# Designing a minibinder for a putative pre-16S rRNA nuclease

The target is a putative pre-16S rRNA nuclease from Gammaproteobacteria.

Target sequence: MIIIALDFGTKNIGVAVGQNYTNTARSLPSIKVKNKKLNIEKLNKLIDEWKPNAIVVGHPLNIDGTKQKITQCSENFSKKLKNIFKIPILLHDERLSTVEAKAILFEKYGYKSLKKERIDSMSAVIILESWFLYSKN

Starting binder: MSREQLERRYKLYARRFRRIRRFRKFMRKHPPDGDEDGYEYYREALRYVIEKIEFFREQLREEDNQ

The two are predicted to dock like this:
């Protein structure tokens, strides 16, 4: 099964693709959000290219489990995807994804690698890897 | 939850603990200017991760006793 993970942001959407069979994930180029509007054309191209069996959308709760504004935005984004695409759209807890992304990038490439776009791309990979571990029986 | 699922979740949070602790240690020694929330945020993240590790460890212990 091919799975795409999306890390929604107000300016940028991090993208990862992976295979449920191997539990592997890698980043793809992010999708820019212009004037808070979704780039539906880029989303369609992504889905047409990969033909994923599901889309995993990060659920960016606060560490204590409460919602914040970006949490609500991600939920609304998920609803929009459900209306556009006929594949499962799944929310997955990602409250640690940004923290872990920063830690991984620092470990591998040092402090200079901690740029927003790189963090978002790595966060999407982490969301997908986490989802693979949670979804397996 | 199966034992295999419990082990996978335990390993996930154990990996998260090691990575976040390492980065937090760097942040303590090299605090970025104006990022006061960064240190406390990572402290809260580690506390949460420890709680998850202990939860899954206890679940694995209970599974072994059945």
């Amino acid at each position: 099964m091919i799975i795409i993970a999306l890390d929604f942001g107000t300016k940028n959407i991090g993208v990862a693709v992976g295979q449920n069979y191997t539990n592997t994930a890698r980043s793809l180029p992010s999708i820019k959000v212009k004037n808070k509007k979704l780039n539906i054309e880029k989303l369609n191209k992504l889905i047409d290219e990969w033909k994923p069996n599901a889309i995993v959308v990060g659920h960016p709760l606060n560490i204590d489990g409460t919602k914040q504004k970006i949490t609500q935005c991600s939920e609304n984004f998920s609803k929009k995807l459900k209306n556009i695409f006929k594949i499962p759209i799944l929310l997955h807890d990602e409250r640690l994804s940004t923290v872990e992304a920063k830690a991984i990038l620092f470990e591998k490439y040092g402090y200079k690698s901690l740029k927003k776009e790189r963090i978002d791309s790595m966060s999407a990979v982490i969301i997908l890897e986490s989802w693979f571990l949670y979804s397996k029986n | 939850m199966s034992r295999e699922q419990l082990e996978r979740r335990y390993k996930l949070y154990a990996r998260r603990f090691r990575r976040i602790r390492r980065f937090r240690k760097f942040m303590r020694k090299h605090p970025p200017d104006g990022d006061e929330d960064g240190y406390e945020y990572y402290r809260e993240a580690l506390r949460y991760v420890i709680e998850k590790i202990e939860f899954f460890r206890e679940q694995l212990r209970e599974e072994d006793n059945q």

However plausible they look, all the structures and binding effects here are computed, not measured.

## The ends of the binder's first helix

Problem: What do the swaps R9I and F26W, both in helix 1, do to the starting binder?

Solution: Computed binding goes up, and this candidate becomes the incumbent. Arg9 lay against target Tyr134, while Ile9 also reaches Leu133, a hydrophobic patch that probably suits a nonpolar side chain. Trp26 keeps the phenylalanine's partners, target Phe106 and Tyr111. Neither swap can be credited alone.

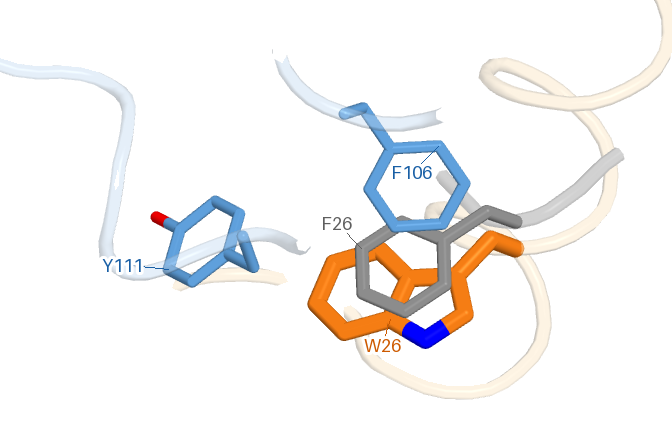
F26W beside target Phe106 and Tyr111, with the old side chain gray, the new one orange and target residues blue. Here and below, any dashes link polar atoms that lie close in one sampled model; the text goes by what most predictions agree on, which may be fewer bonds.

Problem: How does the incumbent respond to Q5N in helix 1 and Y41I in helix 2?

Solution: Predicted binding is essentially unchanged, so the incumbent stays. Gln5 hydrogen-bonds to the target backbone at Leu133, Tyr134 and Ser135, but the shorter asparagine reaches only Leu133. Ile41 keeps target Val99 and gives up Ile63. These lost contacts appear dispensable.

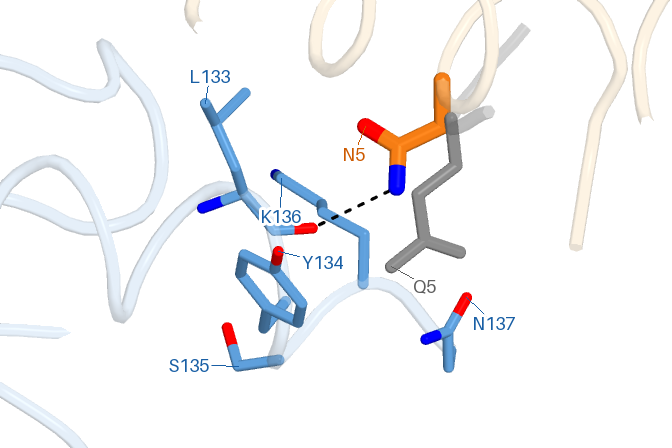
Q5N beside target residues Leu133 through Asn137.

## Around the second helix

Problem: What follows from Y48F and F56H, both in helix 2?

Solution: The candidate is predicted to bind worse and is dropped. Phe48 still rests on target Ile63, Arg95 and Leu96, and position 56 only grazes target Tyr134 either way. Binder Lys52 now sits near target Arg95, so repulsion between positive charges may contribute, as may the missing hydroxyl.

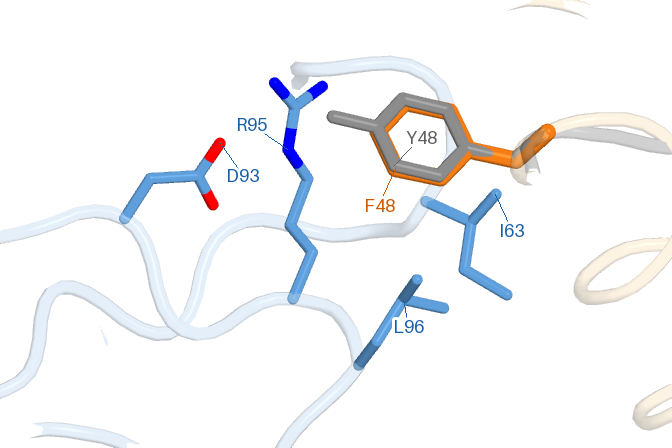
Y48F with target Ile63, Asp93, Arg95 and Leu96.

Problem: How does Q5E fare together with E44M?

Solution: Computed binding goes down, and the incumbent stands. Glu5 lies against target Lys136 without the glutamine's backbone hydrogen bonds, plausibly because a carboxylate cannot donate to carbonyls as an amide can. Binder Arg8 also leaves target Leu133. Met44 touches target Ile63 just as the glutamate did.

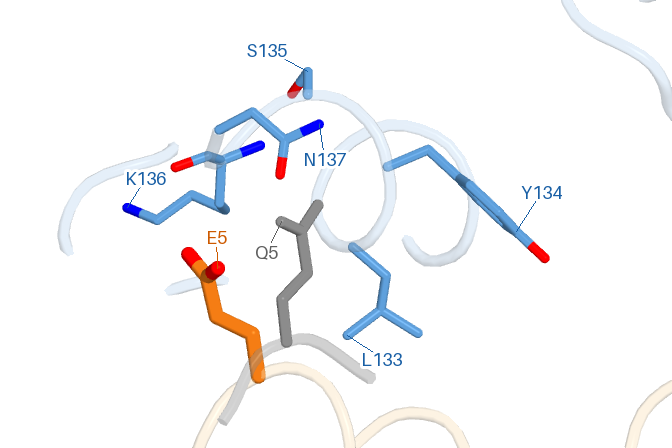
Q5E alongside the target stretch from Leu133 to Asn137.

Problem: What happens with M27L in helix 1 and A45V in helix 2?

Solution: The pair is expected to enhance affinity and joins the incumbent. Ala45 touched target Val99, and the larger valine adds Ile63, probably filling nonpolar space. Position 27 has no lasting target contact before or after, though an indirect contribution remains possible.

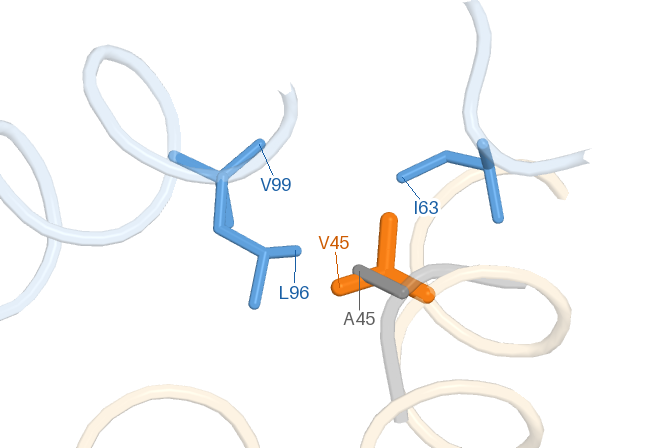
A45V with target Ile63, Leu96 and Val99.

## The hydrophobic face

Problem: What comes of W26F, paired with H30N in the binder's loop?

Solution: Predicted binding holds about level, and neither swap is kept. Phe26 meets target Phe106 and Tyr111 as the tryptophan did, and binder Phe23 now touches Tyr111 too. Neither residue at position 30 engages the target. The smaller ring seems sufficient.

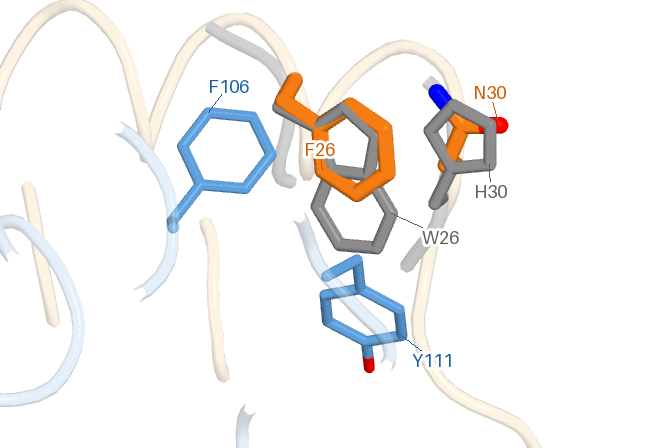
W26F and H30N, shown with target Phe106 and Tyr111.

Problem: What is the effect of I20S and V45L, one on each helix?

Solution: The candidate is far inferior by the score and is discarded. In the incumbent, Ile20 and Val45 both press on target Val99, with Val45 also meeting Ile63. The new complex cannot be placed reliably, so its contacts are unknown. Serine may leave a polar gap, or leucine may crowd the site.

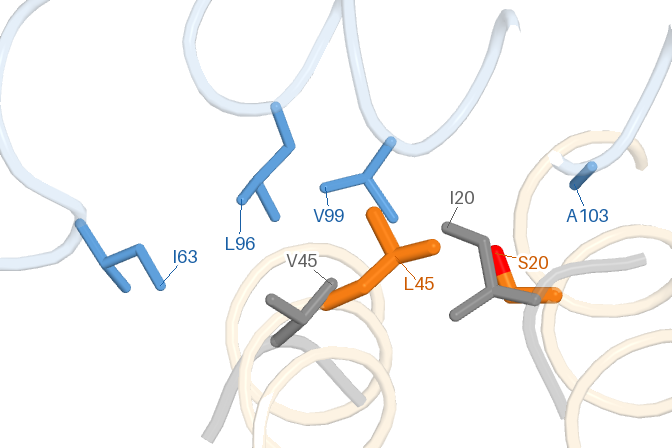
V45L and I20S with target Ile63, Leu96, Val99 and Ala103.

Problem: Where do I9V and E44R leave the binder?

Solution: Computed binding hardly moves, so the incumbent remains. The smaller Val9 keeps target Tyr134 but lets go of Leu133, while binder Met1 gains a contact with Tyr134. Position 44 only brushes target Ile63 with either side chain, which may be why reversing its charge is tolerated.

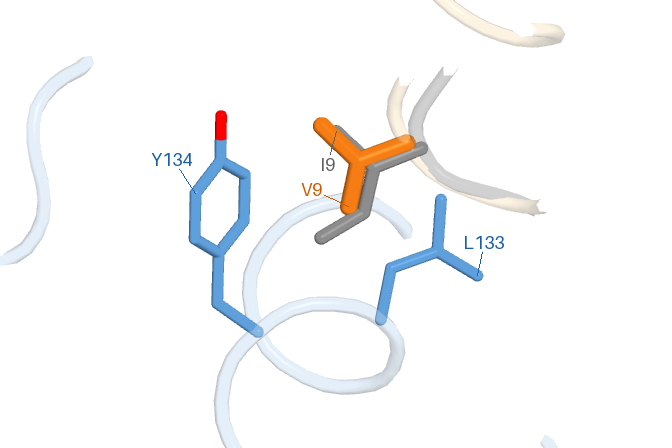
I9V beside target Leu133 and Tyr134.

Problem: What about I9E with F23I, both in helix 1?

Solution: Predicted binding is sharply reduced, and both swaps are dropped. Glu9 leaves target Leu133 and Tyr134, and binder Gln5 and Tyr13 lose their hydrogen bonds to that patch. Ile23 retains target Lys102, Ala103 and Phe106 but misses Leu114, which the phenylalanine reached. A charge facing nonpolar surface and the loss of a broad ring could both be costly.

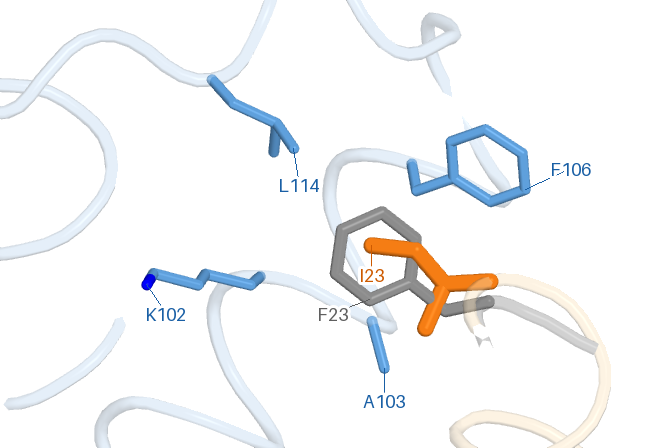
F23I with target Lys102, Ala103, Phe106 and Leu114.

Problem: How does the binder take F23G and V49G, one per helix?

Solution: It is predicted to bind much worse, so the incumbent stays. Gly23 abandons target Lys102, Ala103, Phe106 and Leu114, and Gly49 loses the valine's contact with Leu96. Glycine offers no side chain to bury and tends to destabilize helices. New salt bridges from binder Arg15 and Arg19 to target Glu100 apparently cannot compensate.

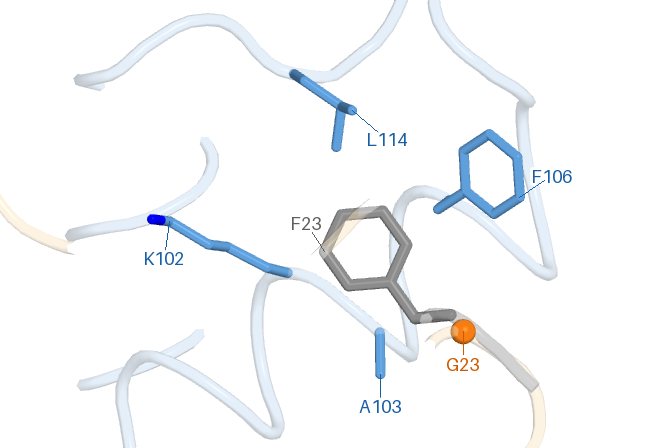
F23G with target Lys102, Ala103, Phe106 and Leu114.

Problem: What does W26F do alongside the loop swap D33I?

Solution: Predicted binding is effectively unchanged, and the incumbent keeps Trp26. Again Phe26 covers target Phe106 and Tyr111, and binder Phe23 picks up Tyr111. Position 33 makes no persistent target contact in either form. This strengthens the inference that either ring will serve at 26.

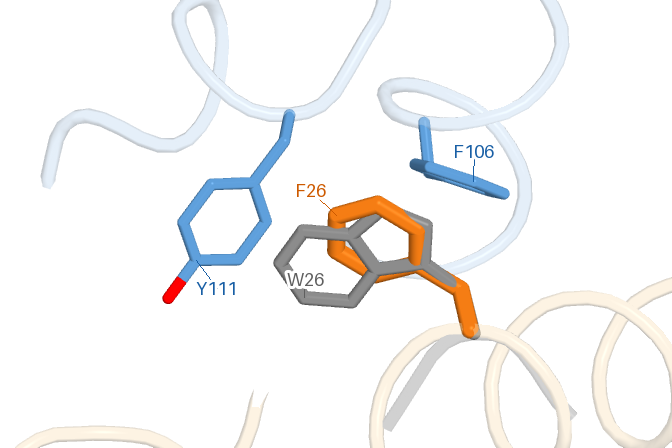
W26F next to target Phe106 and Tyr111.

Problem: What results from Y13I and W26M in helix 1?

Solution: Computed binding goes down steeply, and the candidate is set aside. Tyr13 hydrogen-bonded to target Tyr134, which isoleucine, lacking a hydroxyl, scarcely reaches. Binder Arg16 also slips off target Leu96. Met26 still touches target Phe106 and Tyr111, but a flexible chain may cover them less well than a ring.

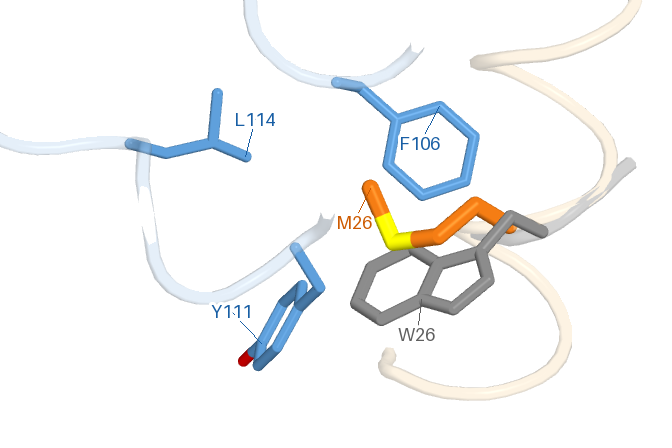
W26M with target Phe106, Tyr111 and Leu114.

Problem: How do V49I and E63K, both in helix 2, compare with the incumbent?

Solution: Predicted binding is improved, and this candidate takes over as incumbent. Ile49 meets target Leu96 as the valine did, and its extra carbon may make a snugger fit. Binder position 63 stays clear of the target with either charge. With no new partners, the contacts do not settle the cause.

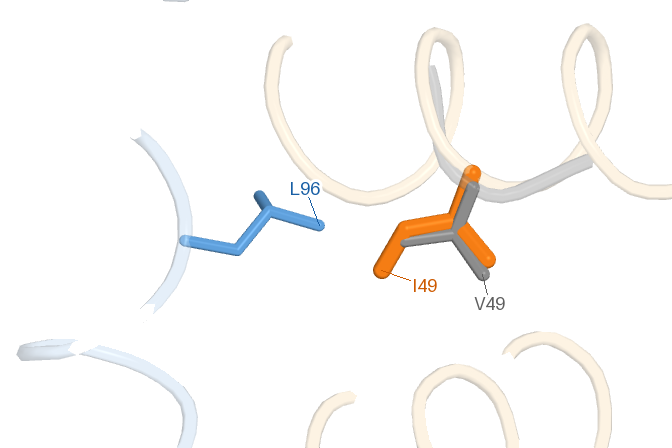
V49I beside target Leu96.

Problem: What if W26M is combined with I9L?

Solution: These swaps are expected to reduce affinity and are not kept. Leu9 retains target Leu133 and Tyr134, and Met26 retains Phe106 and Tyr111, so the contacts offer no explanation. Both Met26 candidates fall behind, suggesting a preference for an aromatic ring, although neither isolates that swap.

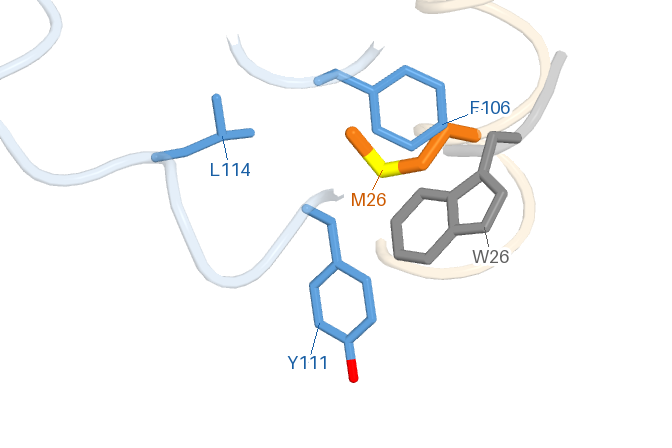
W26M near target Phe106, Tyr111 and Leu114.

## Around target Glu100

Problem: What changes with L12M in helix 1 and E44N in helix 2?

Solution: The candidate is about equal by the score, leaving the incumbent in place. Met12 keeps the leucine's contact with target Leu133 and adds Ser130, while Asn44 only skims target Ile63, which the glutamate lay against. Either nonpolar side chain seems adequate at 12.

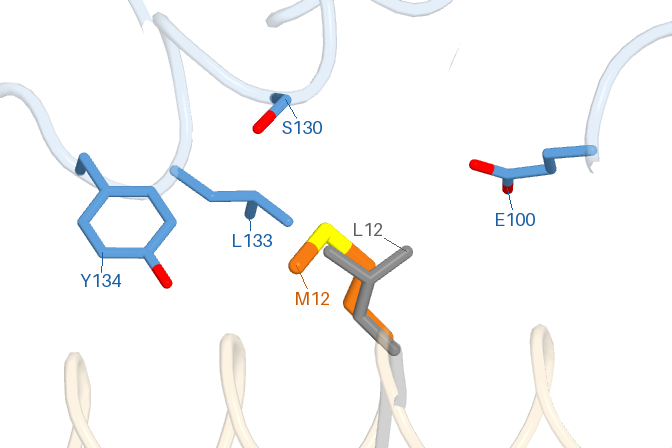
L12M with target Glu100, Ser130, Leu133 and Tyr134.

Problem: How do the charge reversals R19E and E44K play out?

Solution: Predicted binding is reduced, so the incumbent stands. Arg19 lay along target Ile104 and formed a salt bridge with Glu107. Glu19 loses both and brings its negative charge near target Glu100. Lys44 makes only glancing contact with target Ile63, and since arginine was tolerated at 44, position 19 is the likelier cause.

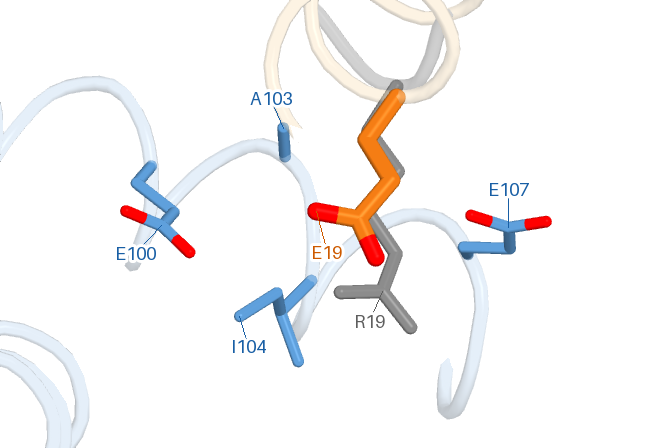
R19E with target Glu100, Ala103, Ile104 and Glu107.

Problem: What do R16H in helix 1 and Y42F in helix 2 bring?

Solution: Computed binding goes down, and the swaps are dropped. Arg16 lay against target Leu96 and made a salt bridge with Glu100. The shorter, mostly neutral histidine hydrogen-bonds to Glu100 but misses Leu96, probably a poor exchange even though binder Arg19 now pairs with Glu100. Phe42 keeps the tyrosine's contact with target Val99.

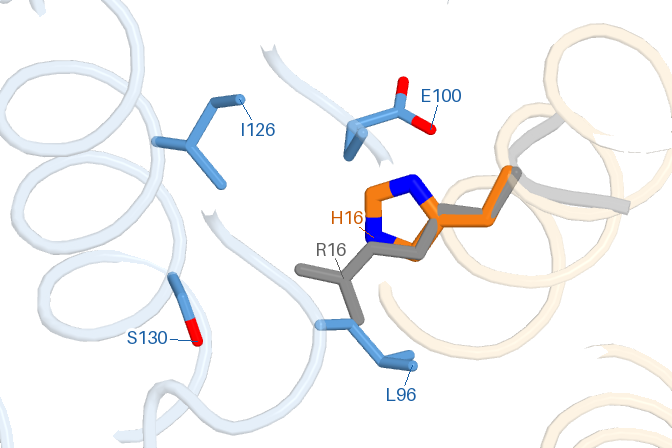
R16H with target Leu96, Glu100, Ile126 and Ser130.

## The complex as a whole

The best design carries R9I, F26W, M27L, A45V, V49I and E63K. It is predicted to bind far better than the starting binder, with a confidently modelled interface.

Final binder: MSREQLERIYKLYARRFRRIRRFRKWLRKHPPDGDEDGYEYYREVLRYIIEKIEFFREQLREKDNQ

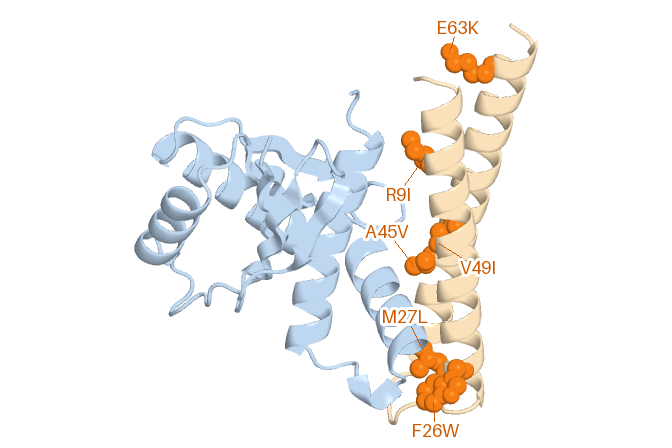
The final complex, with the target pale blue, the binder pale orange and side chains that differ from the start as orange spheres.

## What this target wants

Because swaps come in pairs, single-position preferences are inferences. The predictions favor a broad hydrophobic face. On binder helix 1, that means isoleucine or valine at 9 and leucine or methionine at 12 for the target's Leu133 and Tyr134 patch, Ile20 against target Val99, Phe23 spanning target Lys102, Ala103, Phe106 and Leu114, and an aromatic ring at 26 for target Phe106 and Tyr111. On helix 2, Val45, Tyr48 and Ile49 cover target Ile63 and Leu96.

The favored polar residues are an amide at binder position 5 for the target backbone, Tyr13 for target Tyr134, and arginines at 16 and 19 for target Glu100 and Glu107. Binder position 44 and loop positions 30 and 33 appear tolerant.

The predictions argue against glutamate at binder positions 5, 9 and 19, methionine at 26, and stripping hydrophobic bulk from 20, 23 or 49.